# An antibody Fv against the J domain of DnaJ

The target is the J domain of the chaperone protein DnaJ from Zymomonas mobilis subsp. mobilis.

Target sequence: DYYSLLEVERTADDKTIKTSYRRLAMRYHPDRNPGDSDAEERFKAISEAYDCLKDPQKRAAYDRYG

Starting design: VH: QVQLQESGPGLVKPSETLSLTCTVSGGSVDDGRSYWGWIRQPPGKGLEWIGSIFFRRYTKYNPSLKSRVTISVDTSKNQFSLKMNSMTAADTAVYYCARLRLYIDKDSGRLAGLAADYWGQGTLVTVSS VL: QSALTQPPSVSGAPGQRVAISCTGSSANIGAGNYVHWYQQLPRTAPKLLIYGNSNRPSGVPDRFSGSQSGTSASLVITGLQPEDEADYFCQSRDDSQSAGVFGTGTKVTVL

Predicted complex (target, then binder):
């Protein structure tokens, strides 16, 4: 699930989610990991999770329906 | 403690499709951190990576096998599966499912790659007429 | 598909030191990619022994050590014990295939 991807609790506030996303995005960023398909997959997944969880309406829908 | 268990047929006829399932317990197939992989070993021989799946959709396959292999996840059953088409005698092997983790070199911050830290017990698949 | 080359077998008496080489190429170990090692006891599944060139998972004795230099890696077992009789495999990432690749395997025999 998206919370596991971002290494945060389901109850995490927006600041905690953003801080974790920035740390993970830096770790797996294509510029730091050129040609690494494992890093690329991880980066795409965490970006998708953050795009959902950073938006209060999308987050509420995700928490309700998955 | 994560545990992995393969299930599926031990005998497959040539040209048929192999279908194996790995049941995960003590952890979640949807944990967002693990890669779920299949590795095989012909009797008396070495290990061959087949493929893996991350986050139920990012698949990566051994190039020599990719045209015949599909790996998928069923989160409702906490399982992942291997489907391999067009089996031949050369495909006779012990098939292992595994959990892979992406390791970080703490000193450099570099990714140290995927390693399989939990393995199933393996299941022998024989391809015979 | 390329493989990492290992000697087919090595042997030693109890208490001695054995070393297992894992030779790759510029597309894998020589590209700076890390090496992992697995121990496979007879009729069992492999077990992760060393990851990231030299790190031991919890429960692996310190008589097992790993190193990497150039296009090669090495697993060293000191104080060899009868229970170390097993097959050992190295593994790395091959950049030309964007995939994992295993070594050919080494059988360690305790004399």
């Amino acid at each position: 699930d998206y919370y596991s991807l971002l290494e945060v609790e389901r109850t995490a506030d927006d600041k905690t989610i953003k801080t974790s996303y920035r740390r993970l995005a830096m770790r797996y960023h294509p510029d730091r990991n050129p040609g690494d398909s494992d890093a690329e997959e991880r980066f795409k997944a965490i970006s998708e999770a953050y795009d959902c969880l950073k938006d209060p309406q999308k987050r509420a829908a995700y928490d309700r329906y998955g | 403690q994560v545990q992995l268990q393969e299930s599926g047929p031990g005998l497959v006829k040539p040209s048929e499709t192999l279908s194996l399932t790995c049941t995960v317990s003590g952890g979640s197939v949807d944990d967002g951190r693990s890669y779920w992989g299949w590795i095989r070993q012909p009797p008396g021989k070495g290990l061959e990576w087949i493929g893996s799946i991350f986050f139920r959709r990012y698949t990566k396959y051994n190039p020599s096998l990719k045209s015949r292999v599909t790996i998928s996840v069923d989160t409702s059953k906490n399982q992942f599966s291997l489907k391999m088409n067009s089996m031949t005698a050369a495909d006779t092997a012990v098939y292992y499912c595994a959990r892979l983790r992406l390791y970080i070199d703490k000193d450099s911050g570099r990714l140290a790659g995927l390693a399989a830290d939990y393995w199933g017990q393996g299941t022998l698949v024989t391809v015979s007429s | 598909q390329s493989a990492l080359t290992q000697p087919p077998s090595v042997s030693g008496a109890p208490g001695q030191r054995v070393a297992i080489s894992c030779t790759g190429s510029s597309a894998n170990i020589g590209a700076g990619n890390y090496v992992h090692w697995y121990q496979q006891l007879p009729r069992t599944a492999p077990k992760l022994l060393i990851y990231g060139n030299s790190n031991r998972p919890s429960g692996v004795p310190d008589r097992f050590s790993g190193s990497q230099s150039g296009t090669s890696a090495s697993l060293v077992i000191t104080g060899l014990q009868p229970e170390d009789e097993a097959d050992y495999f190295c593994q790395s990432r091959d950049d030309s295939q964007s995939a994992g690749v295993f070594g050919t395997g080494t059988k360690v025999t305790v004399l």

Binding has not been measured; every structure and outcome here is a computed prediction. Numbering is sequential along each chain, without an antibody numbering scheme.

The starting design sits on the target mainly through its heavy chain. In CDR-H2, Phe54, Phe55 and Tyr58 lie against the target helix bearing Glu41, Arg42 and Ala45, flanked by salt bridges from heavy-chain Arg57 to target Glu48 and heavy-chain Lys60 to target Asp38. CDR-H1 reaches the target's N-terminus, while CDR-H3 sets aliphatic side chains against target Arg27, Tyr28 and Asp38. Light-chain Arg93 hydrogen-bonds to the backbone of target Gly35.

## Step 1

Prediction places heavy-chain p.Gly32Val level with the starting design. Glycine only grazes target Ser4, Leu5 and Arg42, whereas valine rests on the first two and hydrogen-bonds to the third through its backbone. Heavy-chain Asp30 and Tyr35 lose their hydrogen bonds to the target, perhaps cancelling the gain. The mutation is dropped.

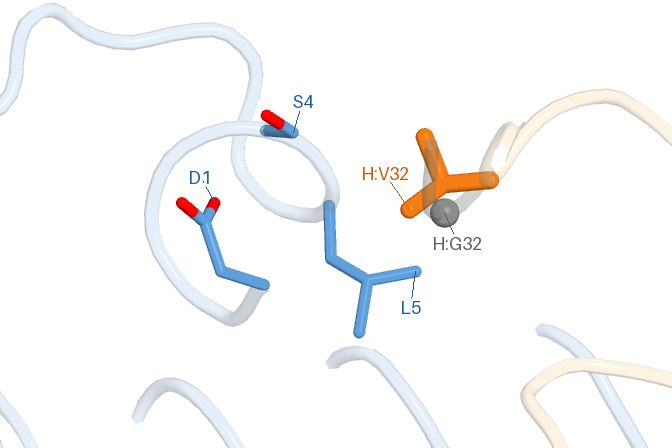
Heavy-chain p.Gly32Val, with the old residue gray, the new one orange, and target Asp1, Ser4 and Leu5 blue. Each close-up shows one of several predicted models, with close polar atoms joined by dashes; the text goes by what most predictions agree on, which may be fewer bonds.

## Step 2

The predicted outcome of heavy-chain p.Asp30Gln/p.Tyr35Leu with light-chain p.Arg93Ser is a loss of binding relative to the start. The original side chains hydrogen-bond to the target backbone at Asp1, Asp38 and Gly35, respectively. Disturbing all three may be costly, but the variant cannot be placed reliably, so its contacts are unknown. The starting design stays.

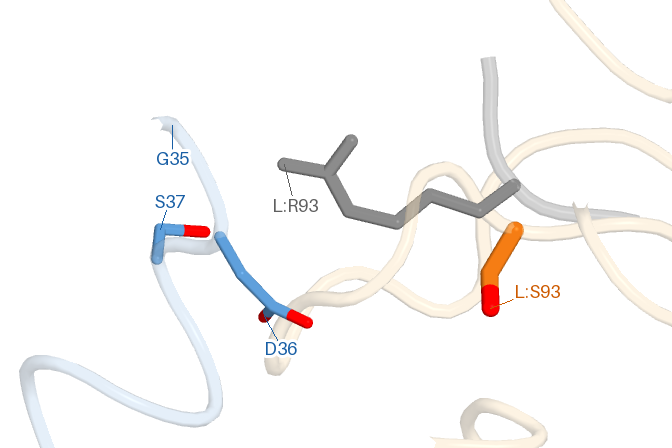
Light-chain p.Arg93Ser, overlaid on the earlier pose, with target Gly35, Asp36 and Ser37.

## Step 3

Carrying heavy-chain p.Tyr103Phe, the binder is predicted to bind better than the start. Neither ring makes steady contact with the target, so removing the hydroxyl presumably acts indirectly, perhaps through the shape of CDR-H3. Heavy-chain Tyr35 gains packing against target Asp38, and heavy-chain Leu111 loses it against target Ala39, shifts that do not clearly explain the result. Phe103 is carried forward.

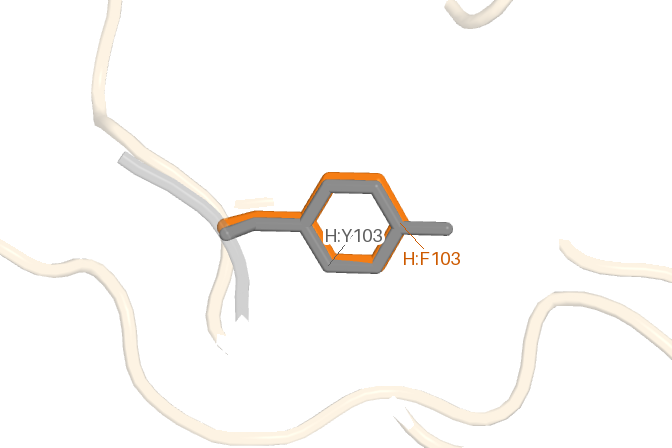
Heavy-chain p.Tyr103Phe, with no target residue near enough to draw.

## Step 4

Introduced into the best design so far, heavy-chain p.Tyr58His severely compromises predicted affinity. Tyrosine lies against target Glu41, and the smaller, more polar imidazole may cover that surface poorly. No dependable placement emerges to check this idea, and tyrosine stays.

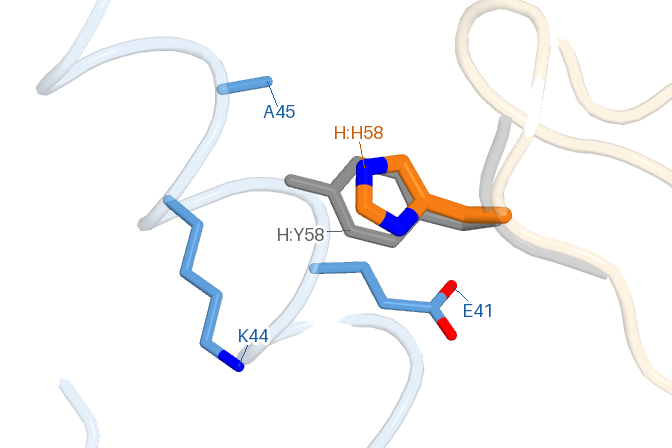
Heavy-chain p.Tyr58His, overlaid on the earlier pose, with target Glu41, Lys44 and Ala45.

## Step 5

Modelled binding by the variant combining heavy-chain p.Arg57Glu with light-chain p.Arg93Tyr/p.Ser98Asp falls far behind the best design so far. The replaced arginines supply a salt bridge to target Glu48 and a hydrogen bond to target Gly35, while the serine has no lasting contact. The new arrangement is uncertain, but a more negative binder plausibly suits this acidic surface badly. None of the mutations is kept.

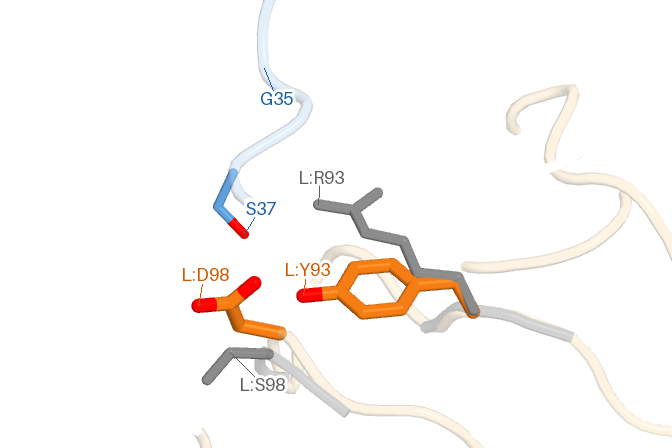
Light-chain p.Arg93Tyr/p.Ser98Asp, overlaid on the earlier pose, with target Gly35 and Ser37.

## Step 6

Prediction puts heavy-chain p.Tyr58Gly far below the best design so far. Glycine removes the ring that meets target Glu41 and makes the backbone more flexible, and the variant has no trustworthy placement. Together with histidine, this suggests that the position needs tyrosine's size or shape. Tyrosine stays.

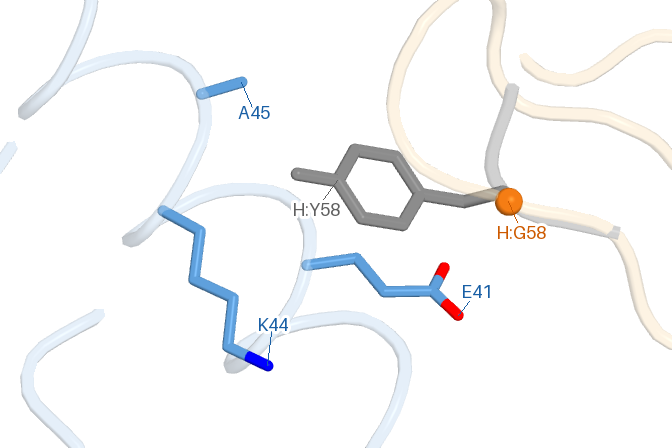
Heavy-chain p.Tyr58Gly, overlaid on the earlier pose, with target Glu41, Lys44 and Ala45.

## Step 7

The computed outcome of heavy-chain p.Arg57Glu alone is no real change in binding. A salt bridge to target Glu48 gives way to neighbouring negative charges, which water may screen. The loss in step 5 therefore probably involves the light-chain mutations, alone or in combination with this one. Arginine is retained.

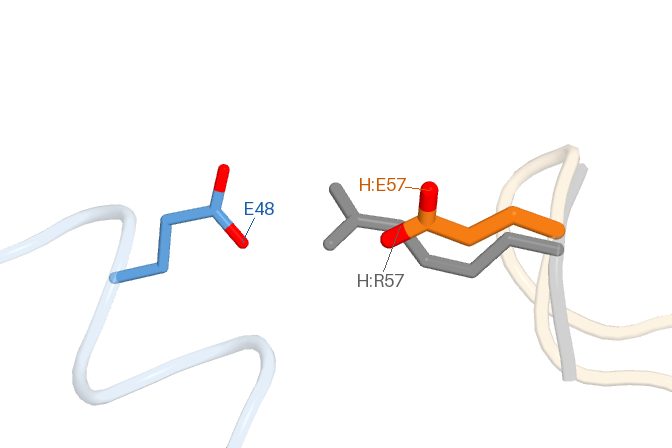
Heavy-chain p.Arg57Glu with target Glu48.

## Step 8

With heavy-chain p.Asp31Phe/p.Phe54Tyr/p.Leu111Tyr, the binder is expected to bind less well than the best design so far. Phe31 turns a glancing contact with target Ser4 into packing. Tyr54 adds contact with target Ala45 and a hydrogen bond to target Arg42. Tyr111 keeps target Tyr28 but trades target Arg27 for Asn33, Asp36 and Ala39.

Meanwhile, heavy-chain Tyr35 loses its hold on target Asp38, and light-chain Arg93 its bond to target Gly35. Larger side chains may gain contacts while unsettling their neighbours. The set is dropped.

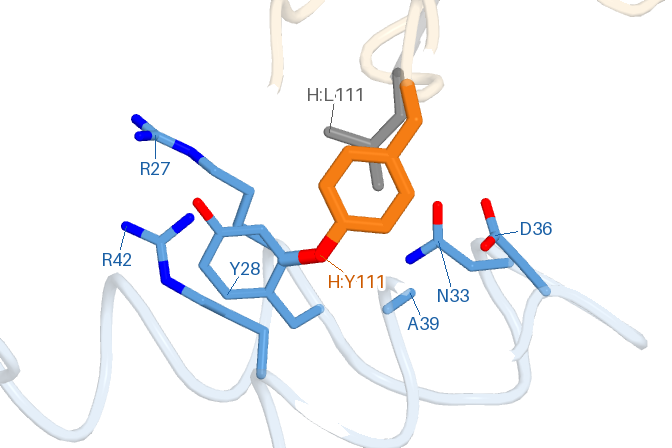
Heavy-chain p.Leu111Tyr with target Arg27, Tyr28, Asn33, Asp36, Ala39 and Arg42.

## Step 9

Introduced together, heavy-chain p.Gly32Thr/p.Arg33Trp/p.Tyr58Trp give a much lower predicted affinity. In the best design so far, the glycine skims target Leu5 and Arg42, the arginine leans on target Glu7 and Arg42, and the tyrosine meets target Glu41. Added bulk may crowd these sites, though the variant's placement is too uncertain to tell. Nothing is carried forward.

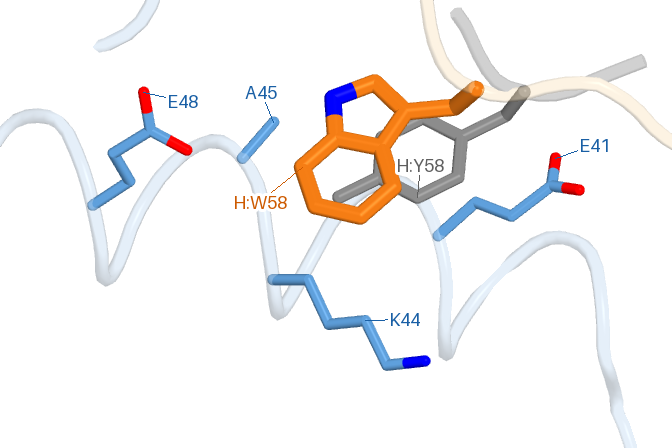
Heavy-chain p.Tyr58Trp with target Glu41, Lys44, Ala45 and Glu48.

## Step 10

Prediction places heavy-chain p.Asp31Leu level with the best design so far. Aspartate brushes target Ser4 and Leu5, and leucine only Ser4, suggesting a peripheral position. The backbones of heavy-chain Gly32 and Arg33 gain hydrogen bonds to target Ser4 and Arg42, while heavy-chain Tyr35 and Leu111 lose contacts with target Asp38 and Arg27, respectively. Aspartate stays.

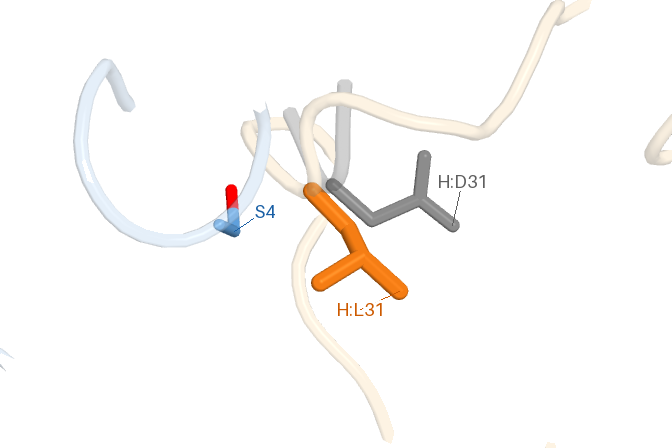
Heavy-chain p.Asp31Leu with target Ser4.

## Step 11

The predicted outcome of heavy-chain p.Asp30Leu is a large gain in binding over the best design so far. The backbone-to-backbone hydrogen bond with target Asp1 survives, while the side-chain bond disappears. Removing a carboxylate beside an acidic residue may outweigh that lost bond.

Elsewhere, heavy-chain Gly32 gains a backbone bond to target Ser4, heavy-chain Leu111 shifts from target Arg27 to Ala39, and heavy-chain Tyr35 loses its bond and packing with target Asp38. Leu30 is carried forward.

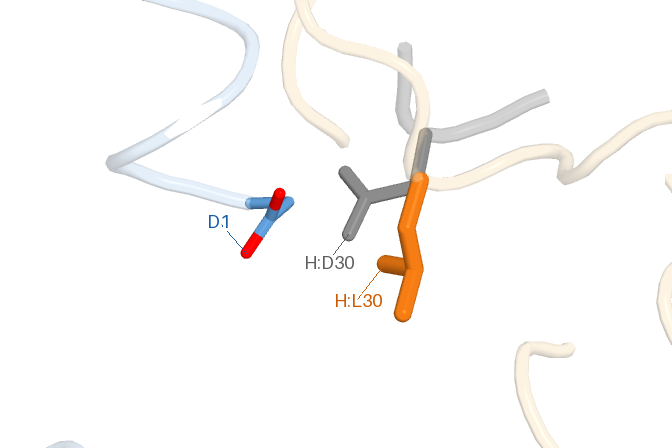
Heavy-chain p.Asp30Leu with target Asp1.

## Step 12

Carrying heavy-chain p.Arg33Thr/p.Ile104Tyr and light-chain p.Asp95Ser, the binder improves on the best design so far in modelled binding. Heavy-chain position 33 exchanges a backbone bond to target Arg42 for packing against target Glu7, and Tyr104 lies on target Arg27 as isoleucine does. Light-chain position 95 has no steady target contact in either form.

Nearby, light-chain Arg93 gains salt bridges to target Asp36 and Asp38, possibly freed by the removal of a neighbouring negative charge. No single mutation can be credited, and all three are kept.

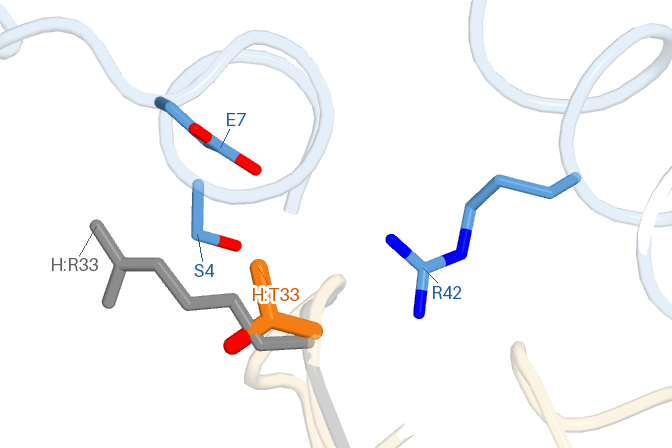
Heavy-chain p.Arg33Thr with target Ser4, Glu7 and Arg42.

## Step 13

Introduced into the best design so far, heavy-chain p.Lys60Met sharply reduces predicted affinity. Lysine rests against target Ser37, hydrogen-bonds to it, and forms salt bridges with target Asp38 and Glu41. Methionine, similar in size but uncharged, hardly engages any of them, which points to the ammonium group as the important feature. New packing between heavy-chain Tyr58 and target Lys44 does not compensate, and lysine stays.

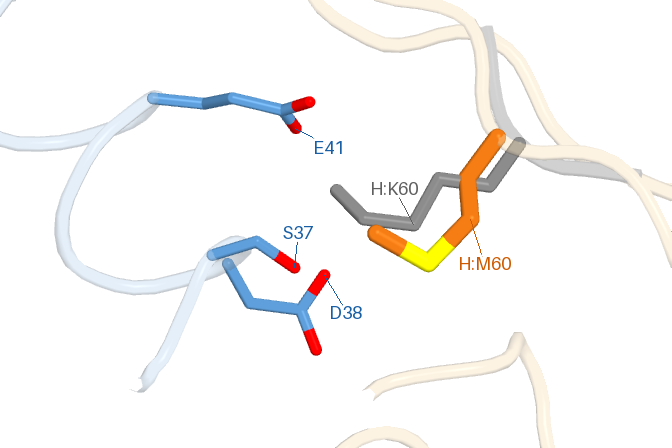
Heavy-chain p.Lys60Met with target Ser37, Asp38 and Glu41.

## Step 14

Computed binding by the heavy-chain p.Tyr35Asp/p.Phe54Ile/p.Lys60Met variant trails the best design so far by a wide margin. Aspartate brings negative charge to a position that grazes target Asp38 and Arg42, and isoleucine replaces a ring spanning target Glu41, Arg42 and Ala45. The new contacts cannot be assigned with confidence. Losing the lysine could suffice, so the other mutations cannot be judged. The set is dropped.

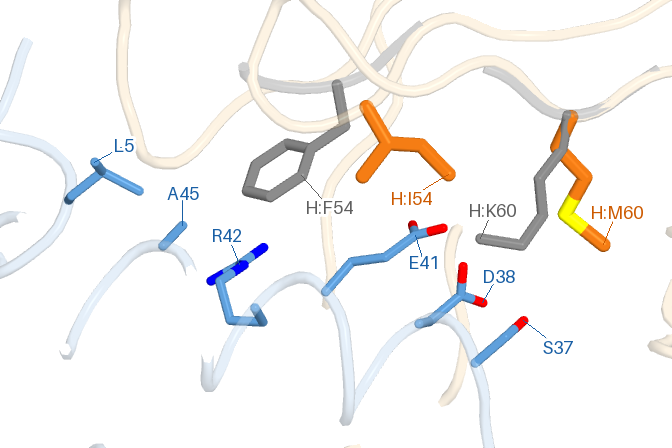
Heavy-chain p.Phe54Ile/p.Lys60Met, overlaid on the earlier pose, with target Leu5, Ser37, Asp38, Glu41, Arg42 and Ala45.

## Step 15

Prediction places heavy-chain p.Leu30Asp/p.Tyr58Phe/p.Tyr104Gln far below the best design so far. Aspartate restores its side-chain bond to target Asp1, phenylalanine still meets target Glu41, and glutamine scarcely reaches target Arg27. Heavy-chain Thr33, Phe54 and Phe55 lose packing against target Glu7, Ala45 and Glu48, respectively. Reversing step 11 probably contributes, so this does not show that the Tyr58 hydroxyl is needed. None is kept.

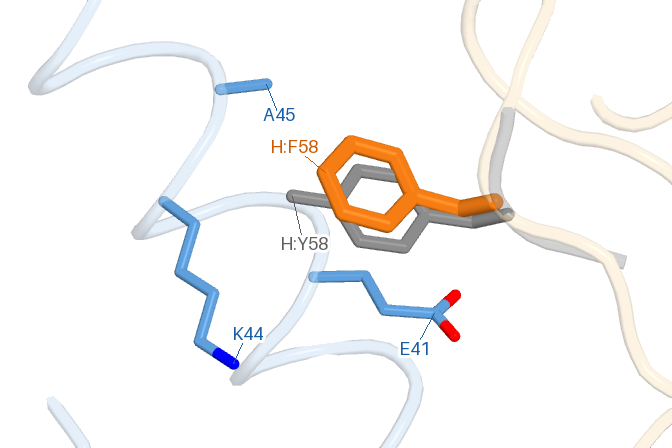
Heavy-chain p.Tyr58Phe with target Glu41, Lys44 and Ala45.

## The resulting design

The overall best comes from step 12 and is predicted to bind far better than the start, with a confidently modelled interface. It carries heavy-chain p.Asp30Leu/p.Arg33Thr/p.Tyr103Phe/p.Ile104Tyr and light-chain p.Asp95Ser.

Final design: VH: QVQLQESGPGLVKPSETLSLTCTVSGGSVLDGTSYWGWIRQPPGKGLEWIGSIFFRRYTKYNPSLKSRVTISVDTSKNQFSLKMNSMTAADTAVYYCARLRLFYDKDSGRLAGLAADYWGQGTLVTVSS VL: QSALTQPPSVSGAPGQRVAISCTGSSANIGAGNYVHWYQQLPRTAPKLLIYGNSNRPSGVPDRFSGSQSGTSASLVITGLQPEDEADYFCQSRDSSQSAGVFGTGTKVTVL

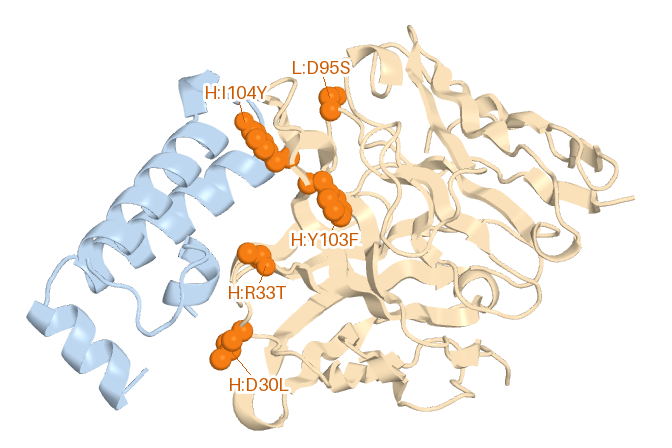
The whole final complex, with the target pale blue, the binder pale orange, and side chains that differ from the start as orange spheres.

## What this target wants

The predictions favor positive charge facing target Asp36, Asp38 and Glu41, supplied by heavy-chain Lys60 and, on less direct evidence, light-chain Arg93. The salt bridge at heavy-chain position 57 appears dispensable. Beside target Asp1, they prefer leucine to aspartate at heavy-chain position 30, with the backbone hydrogen bond preserved.

Aromatic heavy-chain Phe54, Phe55 and Tyr58 cover the target's helical face, with Tyr58 the best tested. In CDR-H3, Leu102, Tyr104, Leu111 and Leu114 provide packing around target Arg27, Tyr28 and Asp38, and Phe103 is favored despite lacking steady contact.

The predictions argue against neutralizing heavy-chain Lys60, replacing heavy-chain Tyr58 with histidine or glycine, enlarging several interface residues at once, or making the binding face broadly more negative.